The target is serine hydroxymethyltransferase from Bacilli, possibly just one domain of it, and the binder is a helical minibinder of 91 residues.

Target sequence: MIVRERENEFVLIEQDHHARASGDMMAYWRDSLFLGKEWRHSVNYAISQHDCGWKPFDKAPFWNDKKRAPHTFMDFPLSSKLVLYKQGIDQVEERDRYAALLCSVHFSSFLTHEAAEEAKKFVAQEKQRQERLMDSLEILNQSFLPFHYGLLQLGDNLSLYICLNEPGTTKEKEHPFFRNGIPLSPALNEIKKEKIQLYWRDNQTIVLDTFPFKEELTVSIKQKTVSKESIAAKGFLESYQKAGFQHMTVRLTTQNN

Starting binder: MKDFREKISELLQKMIKDVRDDGDPDAFDDFVEKLDELASENGKEIDDDFKDEMYEVFEELLEAAEDNDDDEFEEPAQAMKFFIYYLSKNI

Computed backbone of the complex, before any changes:
């Protein structure tokens, strides 16, 4: 779950909805900048579905008693995260083996330097999956993998930028992860920048200094707002499940001035 | 030669260990000093606001170590690992 805390309420975004928004944005990547176009459908599927393992956990989200707040994707228990990561990659593999390869690389990257033995076992297991998928896929040019993974990273980070910040926030009040820009993989070398600089022009508009999309786009992300009063009266789970979904809508634009 | 992200991860693991094993209140300052040296060696700087957010998570680590509660310690440890993951991508 992605969580923003306000004075009297929480704004909650399911990981699956964040990932779908990542896919919706990255589907606008310019065709002239897309390496390995035969894989475009699989890449878009990987980006859109990379957090599908979170679906059952975010539909019944967990309360953190110590923090008096919902558990987030950052503080969620490691043992449970490793299970849902594997289940999500398994689900993607049933439909698209190349997409599963990209998702496996993505989740392995969070844990590559992890000291915990269960995390090392997960990384080793996912490396075996990656080898099996590369062998079973007749990939003529494996040099496309760093580029496709770079697109997944950018889509994920751009969606996190949207989700972690109050719409229309000032640069100084932004969440620290991307306050100094969104990093670009070196494999996205045609962009010739290390980062995309961006800011909220207003509560519905984000301006990017580098615009790799074929046109300006609008992103719609489902969210719930749950009051702290309702949580105190009914508990978090009931309050979350009874809350209705609303759409957060944001326009991505270039700086034309 | 160890890559930049691997070196940062080793500094983080040492800081977490020093808090977990010894309850060392100076572990964060030692970590940040070495992290700044490493960033400077690569022509980079770490935003003070990022350090301030990490310090808030460090206080939770220290409190959990004082309480000797492994479950209480795991949550801020995971949060710190995510902060460092995104920092290493932005340096």

The structures are models, and every effect on binding comes from a calculation rather than an experiment.

The starting design meets the target mainly with helix 4. Its F82, F83, Y85 and Y86 lie on a nonpolar surface formed by target F73, M74, F110, L160, F177 and F178, with binder Q78 and N90 making hydrogen bonds on either side. Helix 3 sets F50 against target P176 and F177 and presents acidic side chains to target K66, K67 and R179. Helix 1 rests against target H113.

## Mutant 1: E6Q

Binder E6, in helix 1, packs against target H113. Predicted affinity following E6Q turns out about the same. Glutamine lies against the histidine as glutamate does, so the negative charge appears to add little here. The starting design remains the parent sequence.

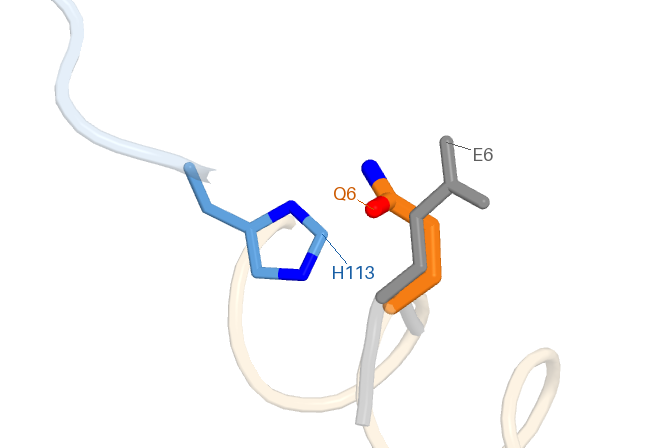
Binder mutation E6Q beside target H113, with the old side chain in gray, the new one in orange and target residues in blue. These views use one predicted model apiece and draw its polar contacts as dashes; the text counts only contacts that most of the models share.

## Mutant 2: E72Q

Binder E72, in helix 4, packs against target K66 and forms a salt bridge with it. With E72Q, the binder is expected to bind about as strongly. The salt bridge goes but the packing stays. Charge pairs between flexible side chains often gain little over contact with water, which may apply here. The mutation is not kept.

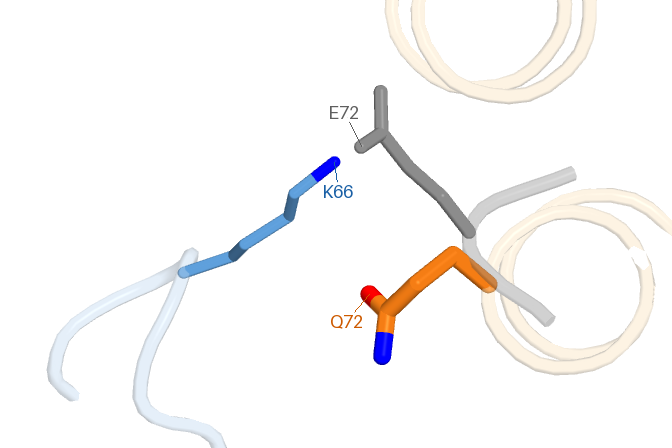
Binder mutation E72Q beside target K66.

## Mutant 3: Q78R and F82H

In helix 4, binder Q78 packs on target L78 and hydrogen-bonds to target K81, while binder F82 sits against target F73, M74 and F110. After Q78R and F82H, the binder is predicted to bind far more loosely. The model finds no reliable placement for it. Arginine would bring positive charge toward a lysine, and histidine would put a polar ring in a greasy site, so either could be responsible. Both are dropped.

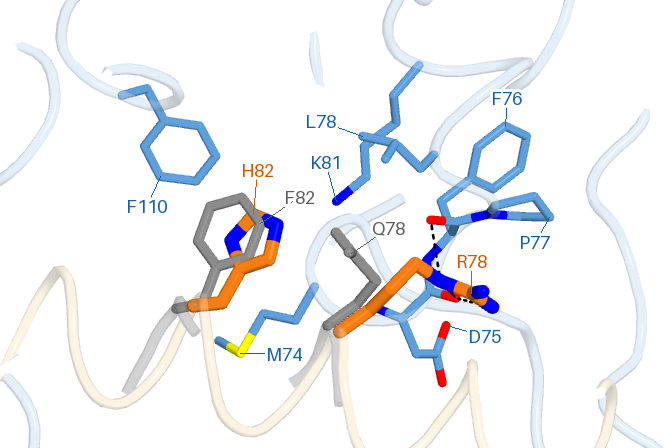
Binder mutations Q78R and F82H with target M74, F76, L78, K81 and F110.

## Mutant 4: E60K

Binder E60, in helix 3, forms a salt bridge with target K67. Computed affinity following E60K is much lower, and the binder's position becomes uncertain. The likely cause is that an attraction turns into a repulsion beside target K66 and K67. Reversing a charge is a harsher test than removing one, so this does not show what the bridge alone is worth. The parent sequence stands.

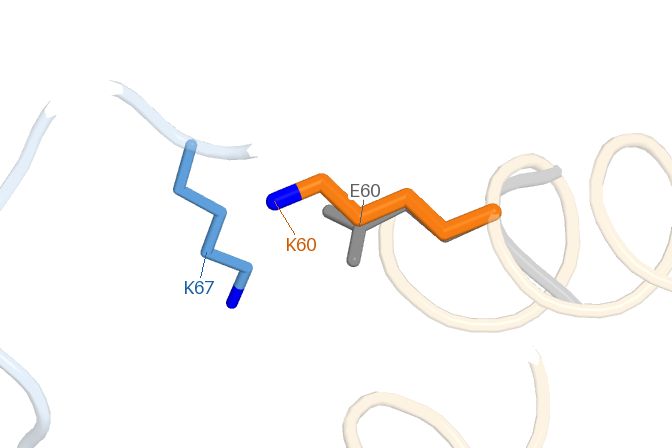
Binder mutation E60K, laid onto the parent sequence's pose, beside target K67.

## Mutant 5: K81M

Binder K81, in helix 4, packs against target E114 and pairs with its charge. With K81M, the binder is predicted to bind more strongly. Methionine gives up the salt bridge but packs on both H113 and E114 of the target. A long nonpolar side chain probably fits here without the cost of stripping water from a charged tip.

Other contacts shift too. Binder S9 gains a hydrogen bond to target H113, binder Q78 gains one to the backbone of target F76, and binder K89 meets target P183. Binder E75 leaves target H71, and binder Y85 loses its hydrogen bond to target S109. This mutant becomes the parent sequence.

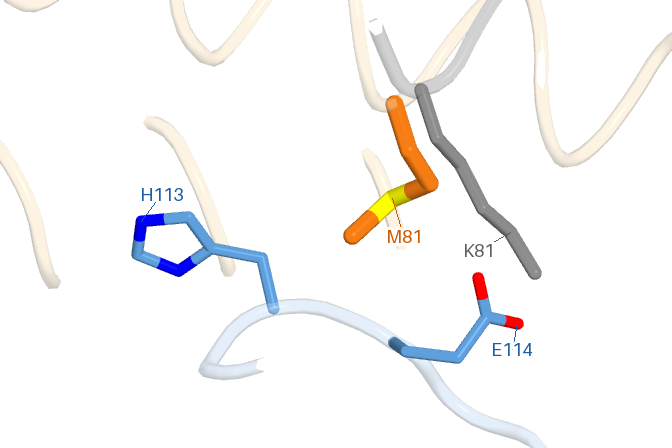
Binder mutation K81M with target H113 and E114.

## Mutant 6: Q13L, K44R and E74K

Binder Q13, in helix 1, only grazes target H113, and loop residue K44 forms a salt bridge with target E194. Binder E74, in helix 4, packs on target L78 and hydrogen-bonds to its backbone, close to the like-charged target E118. After Q13L, K44R and E74K, modelled binding is far weaker.

Binder L13 brushes target H113 and A115, R44 finds no stable partner, and K74 hardly reaches target E118. Binder S9 loses its hydrogen bond and N90 its packing, although R5 gains a hydrogen bond to the target S109 backbone. Lysine cannot accept a hydrogen bond as glutamate does, which may outweigh the relief of repulsion, but the three mutations cannot be separated. None is kept.

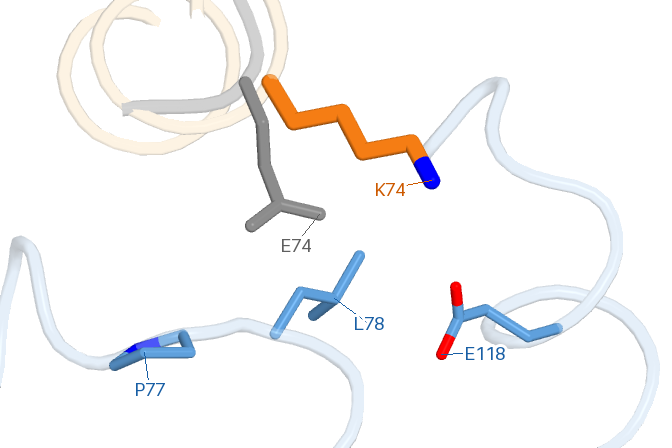
Binder mutation E74K with target P77, L78 and E118.

## Mutant 7: E63D

In the parent sequence, binder E63 in helix 3 makes only glancing contact with target K66. Predicted affinity following E63D is essentially unchanged. The shorter aspartate has no lasting contact with the target, and binder M81 slips off target E114. Position 63 seems too peripheral for the shortening to matter, and E63 stays.

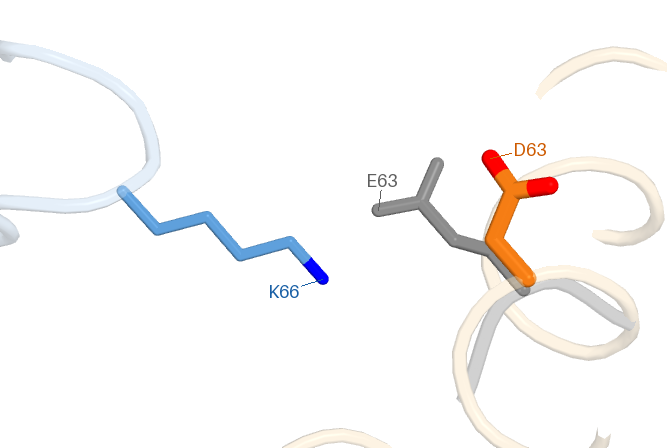
Binder mutation E63D beside target K66.

## Mutant 8: Q78M, F82M and F83Y

Binder Q78 hydrogen-bonds to target K81 and the F76 backbone and packs on target L78. Binder F82 covers target F73, M74 and F110, and binder F83 lies on target F177. With Q78M, F82M and F83Y, the binder is expected to bind less strongly.

Binder M78 packs on target L78 and K81 without hydrogen bonds, M82 no longer reaches target F110, and Y83 adds contact with target M74. Some packing appears elsewhere, but binder S9, K44 and E74 lose polar contacts. The missing hydrogen bonds and the missing ring at 82 are both plausible costs. The parent sequence is retained.

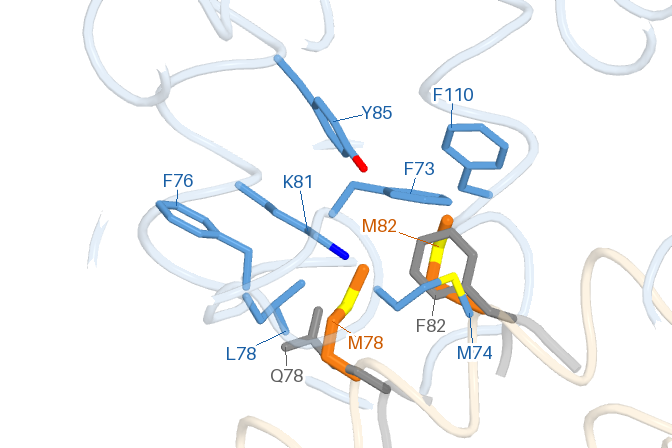
Binder mutations Q78M and F82M with target F73, M74, F76, L78, K81 and F110.

## Mutant 9: K89R and N90Q

At the end of helix 4, binder K89 packs on target P183. Binder N90 packs on target P183 and K195 and hydrogen-bonds to K195 and the F177 backbone. After K89R and N90Q, the binder is predicted to bind more tightly.

Binder R89 still lies on the proline. Q90 keeps hydrogen bonds to target K195 and F177 and adds one to the backbone of target G181. The longer amide may reach this loop's backbone better, though arginine could share the credit. Both mutations enter the parent sequence.

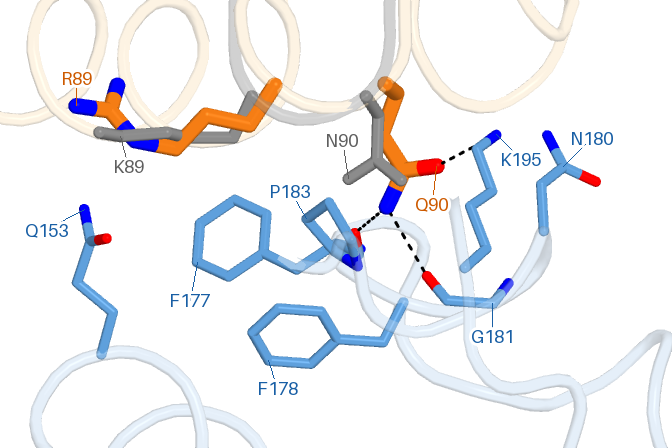
Binder mutations K89R and N90Q with target F177, G181, P183 and K195.

## Mutant 10: Q13N

Binder Q13 now just brushes target T112. Computed affinity following Q13N stays about level. Asparagine makes similarly faint contact with target H113 and A115, so the length of this amide seems unimportant. Q13 is retained.

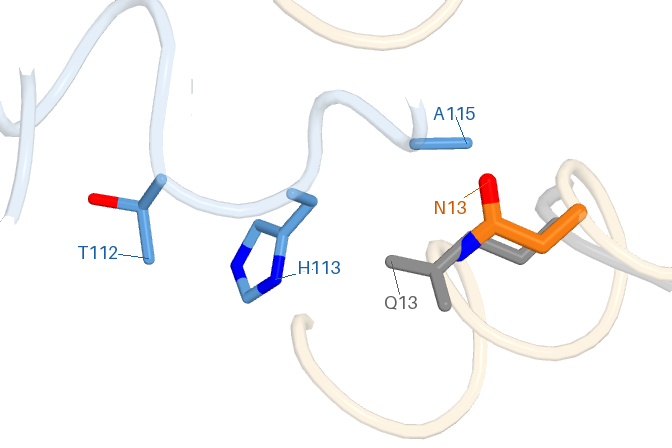
Binder mutation Q13N with target T112, H113 and A115.

## Mutant 11: Q78N and Q90A

Binder Q78 links target K81 and the F76 backbone, while binder Q90 hydrogen-bonds to target F177, G181 and K195. With Q78N and Q90A, the binder is expected to bind much less strongly.

Binder N78 keeps the bond to target F76 and the packing on L78 but loses K81. Binder A90 packs on target F177 and hydrogen-bonds only through its backbone, to K195. Binder S9, K44 and E74 again lose polar contacts. Shortening the side chains probably loosens helix 4 on both sides of its aromatic core, with the share of each unknown. Both are dropped.

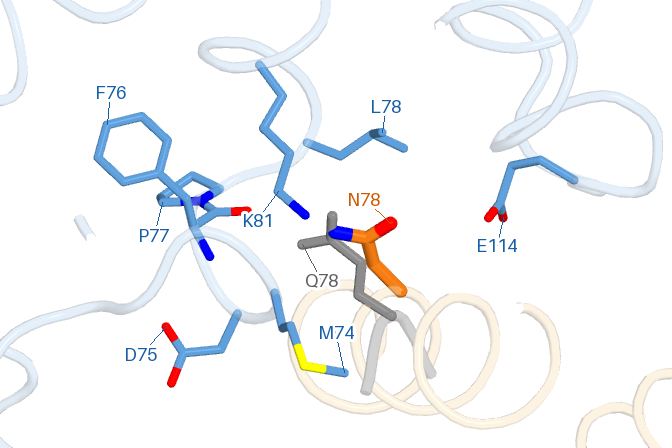
Binder mutation Q78N with target F76, L78 and K81.

## Mutant 12: R5F

Binder R5, in helix 1, has only a light contact with target H113. After R5F, predicted binding is far looser, and no dependable pose emerges. So faint a contact does not explain a loss this large. The parent sequence keeps R5.

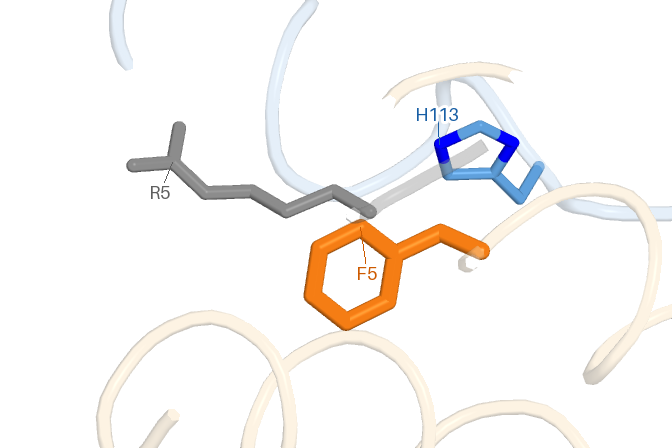
Binder mutation R5F beside target H113.

## Mutant 13: D49G, D67E and A79K

In helix 3, binder D49 forms a salt bridge with target R179, and D67 has no persistent target contact. Binder A79, in helix 4, grazes target M74. Predicted affinity following D49G, D67E and A79K turns out higher.

Binder G49 barely meets target P176 and R179, E67 stays clear of the target, and K79 lies near the like-charged target K67. These contacts do not explain the gain. It may be indirect: binder Q13 now packs on target A115, binder F83 adds target H175, and binder D47 pairs with target R179. All three mutations join the parent sequence.

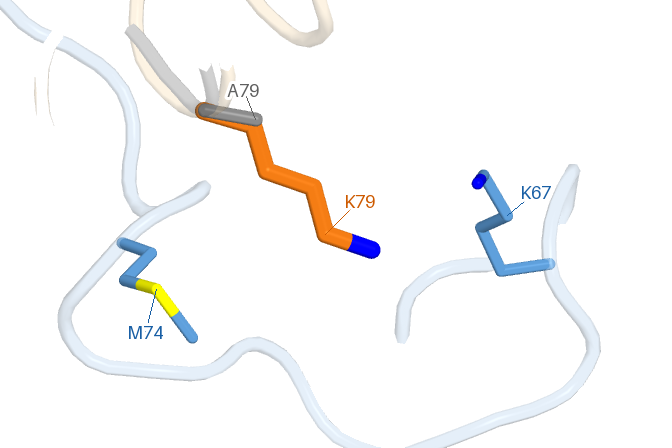
Binder mutation A79K with target K67 and M74.

## Mutant 14: L11A and Y86F

Binder L11, in helix 1, makes no regular contact with the target, while binder Y86 packs on target L160, F177 and F178. With L11A and Y86F, the binder is expected to bind about as strongly. A11 stays off the interface and F86 keeps the same partners, although binder F83 loses target H175. The ring at 86 appears to matter more than its hydroxyl. Neither mutation is kept.

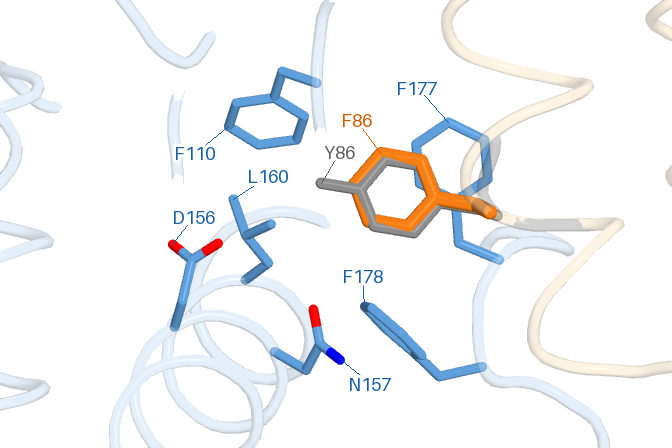
Binder mutation Y86F with target L160, F177 and F178.

## What the predictions favor

The best design is mutant 13, carrying D49G, D67E, A79K, K81M, K89R and N90Q. It has a confidently modelled interface and is predicted to bind far more strongly than the start.

Final binder: MKDFREKISELLQKMIKDVRDDGDPDAFDDFVEKLDELASENGKEIDDGFKDEMYEVFEELLEAAEENDDDEFEEPAQKMMFFIYYLSRQI

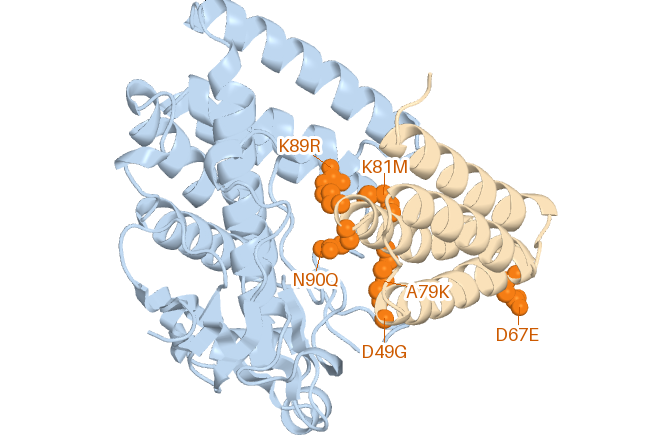
The whole final complex, with the target in pale blue, the binder in pale orange and side chains that differ from the start as orange spheres.

Against this target, the predictions favor an aromatic face on helix 4. Binder F82 covers target F73, M74 and F110, and tyrosine or phenylalanine at 86 covers target L160, F177 and F178, supported by binder F83, Y85 and F50. At binder position 81, methionine is preferred to lysine against target H113 and E114.

Around this core, the favored designs use long hydrogen-bonding side chains: binder Q78 toward target F76 and K81, and binder Q90 toward target F177, G181 and K195, with R89 alongside. The evidence for these and for F82 comes from combined mutations. Binder E60 suits target K67, whereas modest changes at binder positions 6, 13, 63 and 72 make little predicted difference.

The changes to avoid are lysine at 60, phenylalanine at 5 and, less certainly, losing the ring at 82, the glutamate at 74 or the reach of the amides at 78 and 90.